Client: Which surface of the target, YjbR from Actinomycetes, does my antibody Fv cover?

Target: MATSAHVRTIALGLPETEERTTWNQPTFRVQGKIFCWLTEDGAAAGVKVNKAERTELIAADPEKFFHTEHDTRYNVVQIRLDRIDQDELAELVRDAWQATAPARLRSSLEQ

Starting design: VH: EVQLLESGGGLVQPGGSLRLSCAASGLTLSSSPMTWVRQAPGKGLEWVSGISVSGGNTYYADSVKGRFTISRDNSKNTLYLQMNSLRAEDTAVYYCAKLGFLDFAAIYWGQGTLVTVSS VL: DIQMTQSPSSLSASVGDRVTITCRSSQGIYDYLAWYQQKPEKAPQSLIYAADKLNSGVPSRFSGSGSGTDFTLTISNLQPEDFATYYCQQLADTPGTFGGGTKVEIK

Co-folded model of the target and the binder:
């Protein structure tokens, strides 16, 4: 299944993406905006998703996807990394980047 | 409803110790970083200490490092601040706060507990 | 440590006024900036997180803006309950440094 190292490889492979650790929590940012992060223990990652998609993901697979009560002010879902394969993880991380990146960067990725 | 309640403040002599507690009701602390912030009489807010979600990482202002210890017991839904070698300049109202998971800004504040360090 | 320079330290205003409070950080902090309101003898209350996002229940006359090093809290149509002290705080790094505060007083 996936690991925190896979998250790093996927995220940092995206255009103009940097890792910045804040309060010992690794975050991945495009133009300073967070789209992905790792939990401190590396067992989970979070990604930006809209709230409707979050609901669908959790309903489809609650052993893989979850959110906490404190995530309610964020458009995010958390992923248990030992329950997801690398291809699905990559798709979610890339989608989060696309939802966050400015239009000019999204165009360059398509090319 | 939702409440953070600090306790354990009081009058103590220089060199003494106190242990502050911050108990939560109506909300769960185990998914959030937490902080202690203090305010000396007539002064502004001063960051004191922070603790990660798991409790595995702790952070301190230089003015308290080595003397104060932040900890959490997630099974009791409680945050602690052990204060040793207290000094007159530690006199303040101490607030606990529950932080946002990604922005680390305080969402909920406690009501504060007064610590007075005086001969 | 990241220094936060908050200005002005105090201001006088009338109900209905627009007031502006600024914070400047000594280094880039992205959008890791919060604003709090504190009334005398009360705990602080959270207004703005992530530089420009309103906490739940905060009136829309409050707004935040800025990124990087320069940040602004604006109160449009000032109300009697808005006379208080306001603090910014950076959350990009520890210690999570506060500005010196801005006391908003009735003119």
């Amino acid at each position: 299944m996936a690991t925190s190292a896979h998250v790093r490889t996927i995220a940092l492979g995206l255009p103009e993406t940097e890792e910045r650790t804040t309060w010992n929590q690794p975050t991945f940012r495009v133009q300073g905006k967070i789209f992905c992060w790792l939990t401190e223990d590396g067992a989970a990652a979070g990604v930006k998703v809209n709230k409707a998609e979050r609901t669908e993901l959790i309903a489809a697979d609650p052993e893989k996807f979850f959110h906490t009560e404190h995530d309610t002010r964020y458009n995010v879902v958390q992923i248990r990394l030992d329950r997801i394969d690398q291809d699905e993880l990559a798709e979610l991380v890339r989608d989060a980047w696309q939802a966050t990146a400015p239009a000019r960067l999204r165009s360059s990725l398509e090319q | 409803e939702v409440q953070l309640l600090e306790s354990g403040g009081g009058l103590v002599q220089p060199g003494g110790s106190l242990r502050l507690s911050c108990a939560a009701s109506g909300l769960t602390l185990s998914s959030s970083p937490m902080t202690w912030v203090r305010q000396a009489p007539g002064k502004g807010l001063e960051w004191v200490s922070g603790i990660s979600v798991s409790g595995g990482n702790t952070y301190y202002a230089d003015s308290v490092k080595g003397r104060f210890t932040i900890s959490r017991d997630n099974s009791k839904n409680t945050l602690y601040l052990q204060m040793n070698s207290l000094r007159a300049e530690d006199t303040a109202v101490y607030y606990c706060a529950k932080l946002g998971f990604l922005d680390f800004a305080a969402i909920y504040w406690g009501q504060g507990t007064l610590v007075t360090v005086s001969s | 440590d990241i220094q936060m320079t908050q200005s002005p330290s105090s201001l006088s205003a009338s109900v209905g006024d627009r007031v502006t409070i600024t914070c400047r950080s000594s280094q880039g902090i992205y959008d890791y900036l919060a604003w709090y309101q504190q009334k005398p003898e009360k705990a602080p209350q959270s207004l703005i997180y992530a530089a420009d996002k309103l906490n739940s229940g905060v009136p829309s006359r409050f707004s935040g803006s800025g990124s990087g090093t320069d940040f602004t809290l604006t109160i449009s149509n000032l109300q009697p309950e808005d006379f208080a002290t306001y603090y910014c705080q950076q959350l990009a790094d520890t210690p999570g440094t506060f500005g010196g505060g801005t006391k908003v007083e009735i003119k």

Consultant: It covers strands and loops with exposed aromatics, Trp23, Trp37 and Tyr74, among charged residues such as Arg20, Glu40 and Arg73. Every structure and binding effect here comes from computation, not experiment. H: and L: mark the binder's heavy and light chains, numbered sequentially; target residues have no prefix. Each step modifies the template, the best design so far.

Client: Say what H:Ser52→Arg/L:Asp31→Ser/L:Tyr49→Leu does to the interaction.

Consultant: It is predicted to loosen it greatly, and no reliable pose emerges. In the template, H:Ser52 hydrogen-bonds to Glu40, L:Tyr49 rests against Arg73 and Tyr74, and L:Asp31 has no stable partner. Arginine could complement Glu40 but may be too long here, and leucine lacks tyrosine's flat ring.

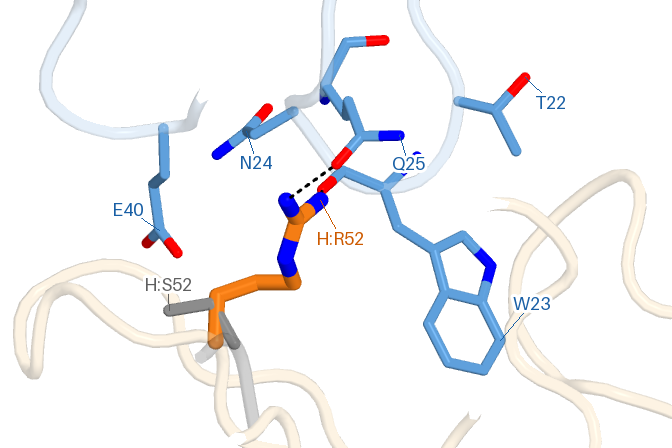
H:Ser52→Arg near Asn24 and Glu40, with the old side chain gray, the new one orange and target residues blue. Throughout, dashed lines are the polar contacts of just the one model drawn; the discussion ignores those that don't recur across predictions.

Client: Does H:Ser31→Asn/H:Phe104→Gly/L:Ala92→Asn/L:Thr94→Val raise binding?

Consultant: It doesn't; predicted binding is flat, so the template stays. H:Asn31 lies more fully against His70, and L:Asn92 makes a backbone hydrogen bond to Arg20. However, H:Gly104 gives up most of the ring's packing on Thr22 and Trp23, and position L:94 loses Trp23. Gains and losses may cancel.

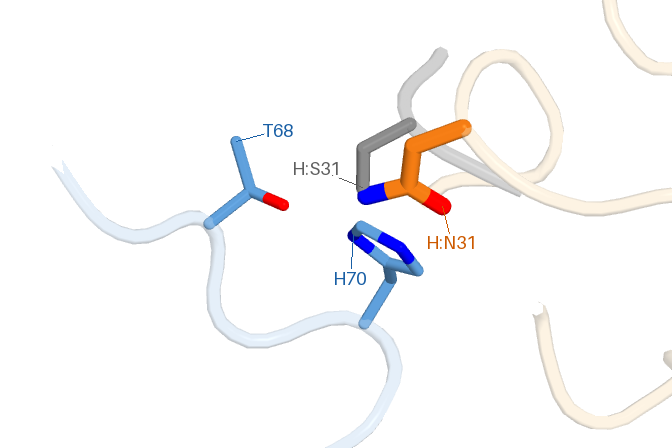
H:Ser31→Asn beside Thr68 and His70.

Client: Should L:Tyr30→Ala/L:Leu91→Tyr keep, gain or lose binding?

Consultant: It is likely to lose binding. L:Tyr30 hydrogen-bonds to Glu18 and covers Arg20 and Gly32, whereas alanine only grazes Gly32. L:Tyr91 loses even leucine's faint touch on Thr22 and Trp23. New salt bridges, L:Asp31 to Lys33 and L:Asp93 to Arg20, apparently cannot compensate.

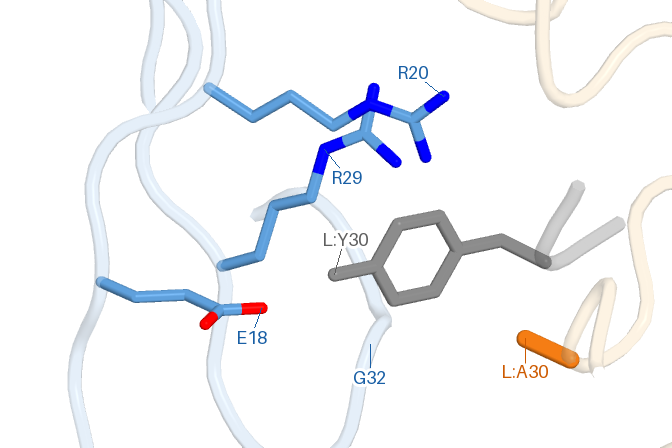
L:Tyr30→Ala with Glu18, Arg20 and Gly32.

Client: Does H:Ser32→Ile/H:Gly100→Arg/H:Phe104→Trp/H:Ala105→Thr bind less well than the template?

Consultant: Yes, far less well in the prediction, which finds no dependable placement. Isoleucine cannot repeat H:Ser32's hydrogen bond to His70, and the other mutations enlarge CDR-H3 beside Thr22, Trp23 and Arg73. H:Arg100 would also bring positive charge toward Arg73. Crowding and repulsion are both plausible.

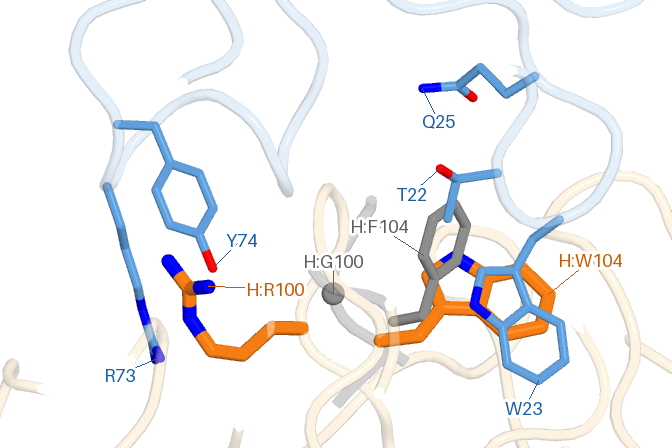
H:Phe104→Trp and H:Gly100→Arg with Thr22, Trp23, Arg73 and Tyr74.

Client: What does H:Ser52→Tyr/H:Tyr59→Thr/H:Asp103→Met/L:Ala92→His do to the interaction?

Consultant: It loosens it sharply in the model, leaving the pose uncertain. Methionine can make neither H:Asp103's salt bridge to Arg73 nor its hydrogen bond to Tyr74. Threonine removes H:Tyr59's ring from Trp23, and a bulky residue again replaces the serine facing Glu40. Any of these could be responsible.

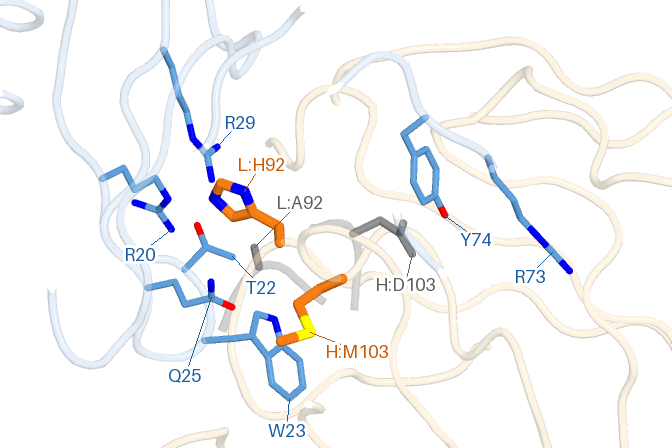
H:Asp103→Met and L:Ala92→His with Arg20, Thr22, Arg73 and Tyr74.

Client: Say whether H:Thr28→Asp/H:Ser32→Leu/H:Lys98→Gln raises binding.

Consultant: It doesn't; computed binding is about level, and nothing is carried forward. H:Leu32 swaps a hydrogen bond to His70 for packing, H:Gln98 drops lysine's contacts with that histidine, and position H:28 stays out of contact. The hydrogen bonds to His70 therefore seem replaceable.

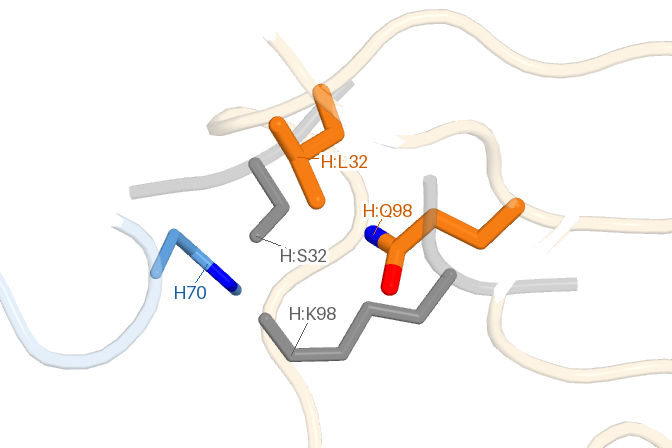
H:Ser32→Leu and H:Lys98→Gln beside His70.

Client: Is H:Tyr59→Arg/L:Tyr30→Phe/L:Tyr49→Asp expected to keep, gain or lose binding?

Consultant: It is likely to lose a great deal, and no trustworthy pose appears. Three contacting tyrosines go at once: the ring on Trp23, the hydroxyl bonded to Glu18, and the ring against Arg73 and Tyr74. An aspartate near Arg73 sounds attractive, but it does not rescue this combination.

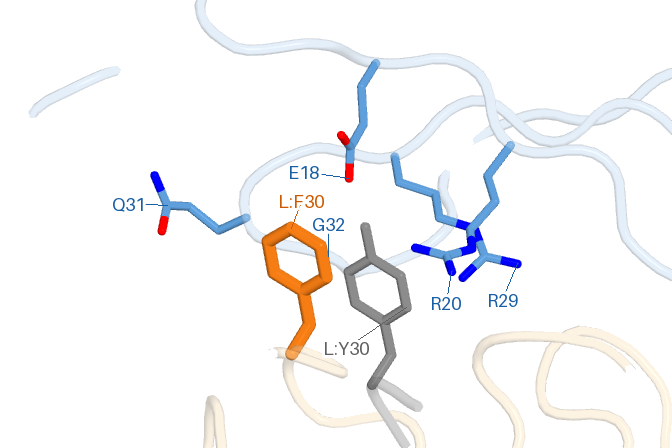
L:Tyr30→Phe with Glu18, Arg20 and Gly32.

Client: Does H:Leu99→Ile/L:Asn55→Asp/L:Thr94→Val bind less well than the template?

Consultant: No, it is predicted to bind far better, and becomes the template. L:Asp55 turns a hydrogen bond with Arg73 into a salt bridge, adding charge with little change of shape. H:Ile99 and L:Val94 keep their predecessors' packing on Trp23, and H:Thr35 joins them, although H:Ser52 loses its bond to Glu40. Charge pairing and a more nonpolar setting for the tryptophan may both help.

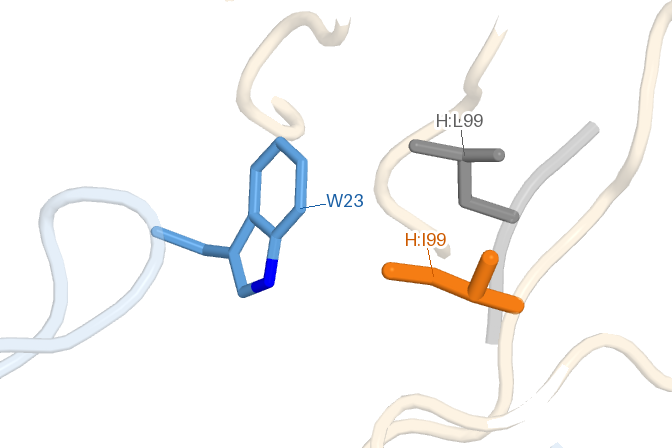
H:Leu99→Ile beside Trp23.

Client: How does H:Gly100→His/H:Phe101→Ser/H:Ala105→Trp/H:Ile107→Trp affect the interaction?

Consultant: The predicted interaction becomes much looser. H:Phe101 packs against Gln25 and Trp37, which serine scarcely reaches. H:Trp105 loses alanine's backbone hydrogen bond to Arg73, and H:Trp107 loses isoleucine's packing there. H:His100 does gain Tyr74, but the new rings seem poor substitutes for the loop's original fit.

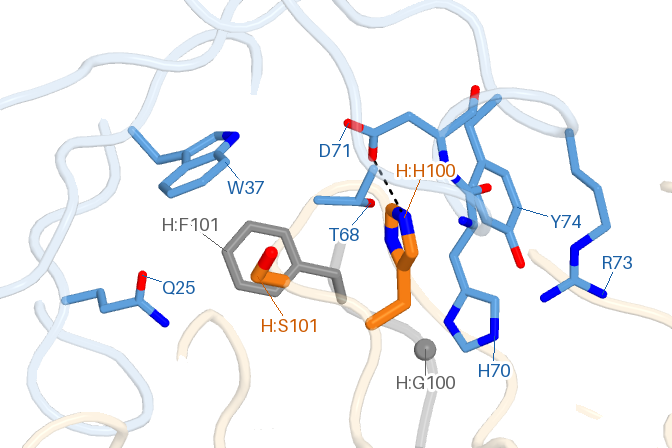
H:Phe101→Ser and H:Gly100→His with Gln25, Trp37, Arg73 and Tyr74.

Client: Does H:Ser31→Asn/H:Asn57→Ala raise binding?

Consultant: It does in the prediction, and both mutations enter the template. H:Asn31 reaches farther than serine, hydrogen-bonding to Glu69's backbone and packing on His70. H:Ala57 gives up a hydrogen bond to Asn24 but still sits against it. Meanwhile H:Ser52 regains Glu40 and H:Tyr59 bonds to Asn24's backbone, so the smaller residue may let CDR-H2 settle.

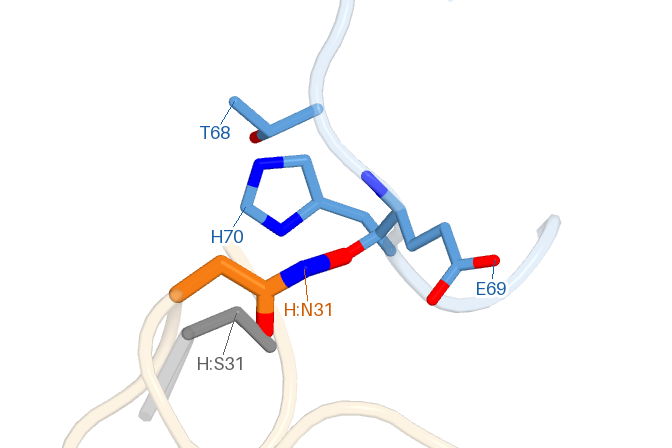
H:Ser31→Asn with Thr68, Glu69 and His70.

Client: Would H:Ser54→Asn/H:Gly56→Ile/L:Tyr32→Asp/L:Ala92→Val keep, gain or lose binding?

Consultant: It is expected to lose binding. H:Asn54 keeps the hydrogen bonds to Glu40, H:Ile56 adds little contact, and L:Val92 trades a backbone bond to Arg20 for packing. L:Asp32 forms salt bridges with Arg20 and Arg29 but loses tyrosine's bond to Gly32's backbone. L:Asp93's bridge to Arg20 also disappears, so the two aspartates may compete.

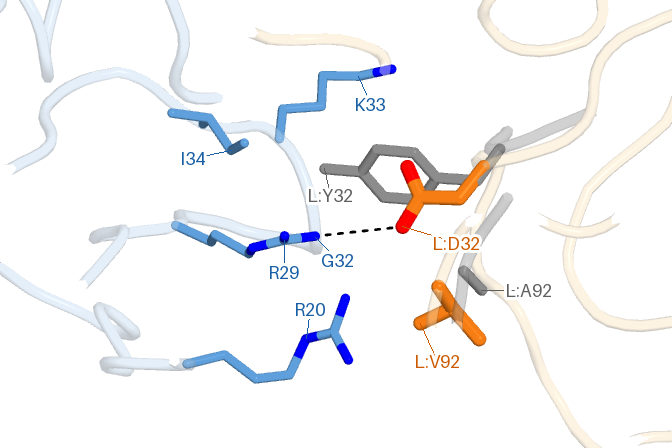
L:Tyr32→Asp and L:Ala92→Val with Arg20, Arg29 and Gly32.

Client: Does H:Gly56→Ile/H:Ile99→His/L:Tyr30→Ser/L:Tyr32→Asp bind less well than the template?

Consultant: Yes, its computed binding is much weaker. Polar H:His99 loses isoleucine's contact with Trp23, and L:Ser30 only brushes Gln31 and Gly32, which tyrosine covers. L:Asp32 again pairs with both arginines while L:Asp93 loses its bridge. H:Ile56 accompanies it both times, so neither can be blamed alone.

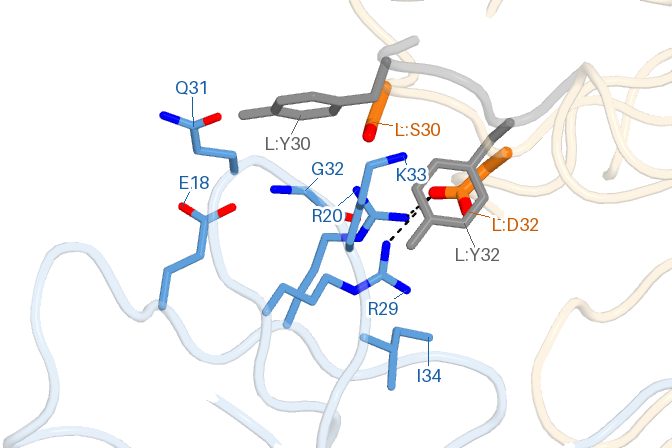
L:Tyr32→Asp and L:Tyr30→Ser with Arg20, Arg29, Gln31 and Gly32.

Client: Say what H:Val53→Ile/H:Gly100→Asp/H:Ile107→Val/L:Ala92→Tyr does to the interaction.

Consultant: It tightens the modelled interaction, giving a new template. Where glycine hardly made contact, H:Asp100 hydrogen-bonds to Thr72 and Arg73's backbone and packs on Thr72 and Tyr74. A short hydrogen-bond acceptor may suit this spot better than arginine or histidine. L:Tyr92 keeps the backbone bond to Arg20 and adds packing, while H:Ile53 keeps its backbone bond to Glu40. H:Val107 withdraws from Asp71 and Arg73, and H:Lys98 gains a salt bridge to Glu69.

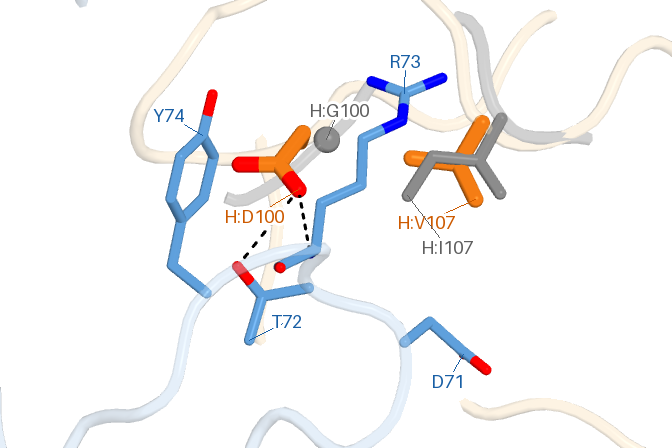
H:Gly100→Asp and H:Ile107→Val with Asp71, Thr72, Arg73 and Tyr74.

Client: Is binding raised by H:Gly50→Asn/H:Ile51→Thr/H:Leu102→Phe?

Consultant: No, predicted binding falls steeply. H:Phe102 adds Lys48 and Val76 to leucine's contacts with Ile34, Trp37 and Tyr74, and H:Asn50 now presses on Trp23, which H:Thr51 only skims. Yet H:Thr35 loses Trp23, and H:Asn31 loses Thr68 and Glu69. The added bulk may displace its neighbors, though the contacts do not clearly explain so large a drop.

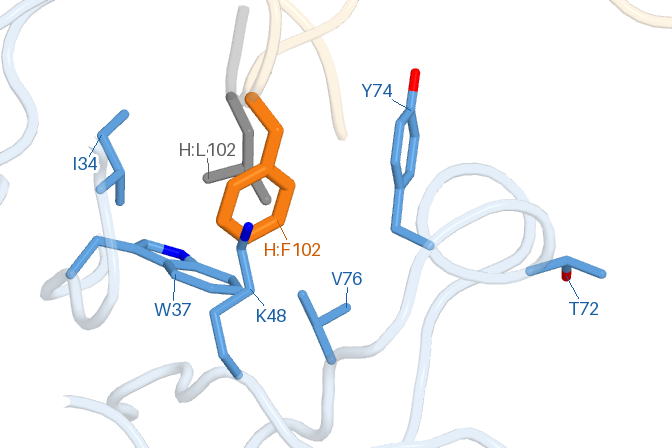
H:Leu102→Phe with Ile34, Trp37, Lys48, Tyr74 and Val76.

Client: Should I expect H:Phe101→Leu/L:Tyr49→Trp/L:Asp55→Trp/L:Tyr92→Asp to keep, gain or lose binding?

Consultant: It is likely to lose binding heavily. Neither tryptophan makes lasting contact, so L:Asp55's salt bridge to Arg73 and L:Tyr49's packing on Arg73 and Tyr74 vanish. H:Leu101 lies against Trp23 and Gln25 instead of Trp37, Glu69 and Thr72. L:Asp92's new bridges to Arg20 and Arg29 apparently cannot offset this.

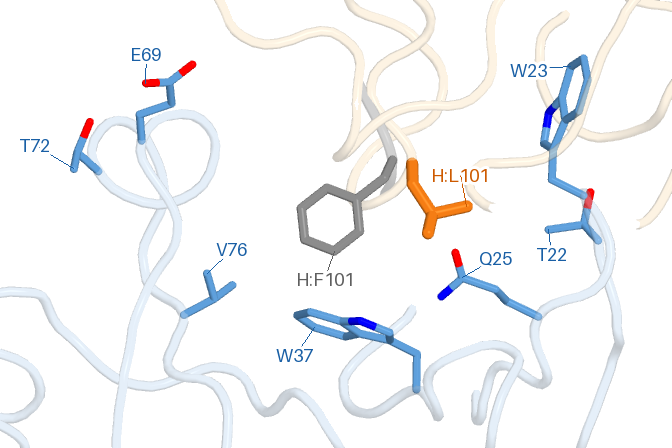
H:Phe101→Leu with Trp23, Gln25, Trp37, Glu69 and Thr72.

Client: Which design is best overall?

Consultant: The one carrying H:Ser31→Asn/H:Val53→Ile/H:Asn57→Ala/H:Leu99→Ile/H:Gly100→Asp/H:Ile107→Val/L:Asn55→Asp/L:Ala92→Tyr/L:Thr94→Val. It has a confidently modelled interface and is predicted to bind far better than the starting design.

Final design: VH: EVQLLESGGGLVQPGGSLRLSCAASGLTLSNSPMTWVRQAPGKGLEWVSGISISGGATYYADSVKGRFTISRDNSKNTLYLQMNSLRAEDTAVYYCAKIDFLDFAAVYWGQGTLVTVSS VL: DIQMTQSPSSLSASVGDRVTITCRSSQGIYDYLAWYQQKPEKAPQSLIYAADKLDSGVPSRFSGSGSGTDFTLTISNLQPEDFATYYCQQLYDVPGTFGGGTKVEIK

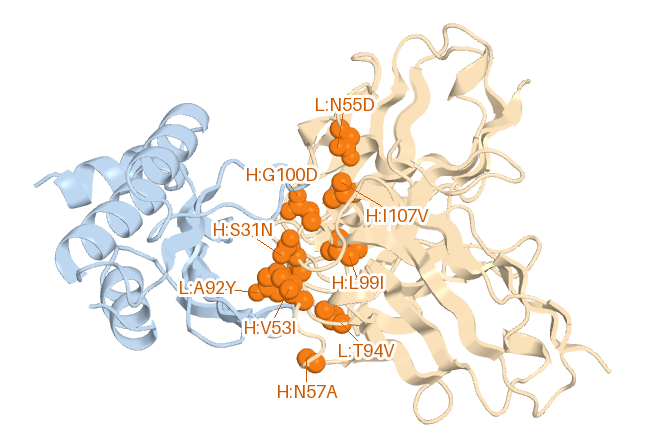
The whole final complex, with the target pale blue, the binder pale orange and side chains that differ from the start as orange spheres.

Client: What does this target want from a binder?

Consultant: The predictions favor short acidic side chains around Thr72, Arg73 and Tyr74: aspartates at H:100, H:103 and L:55, alongside L:Tyr49's ring. They favor nonpolar or aromatic company for Trp23, including H:Tyr59 and L:Val94, with isoleucine nearby at H:99. H:Phe101 and H:Leu102 cover Trp37.

Around the edges, they favor serines at H:52 and H:54 for Glu40, alanine at H:57 against Asn24, and asparagine at H:31 for the backbone near Thr68. Tyrosines at L:30 and L:32 cover Gly32, while L:Tyr92 and L:Asp93 engage Arg20.

They disfavor bulk at H:50, H:52 and H:56, new tryptophans near Arg73, and trading contacting tyrosines for small or charged residues, even when salt bridges result. Since the mutations come in groups, these preferences are inferences from combinations.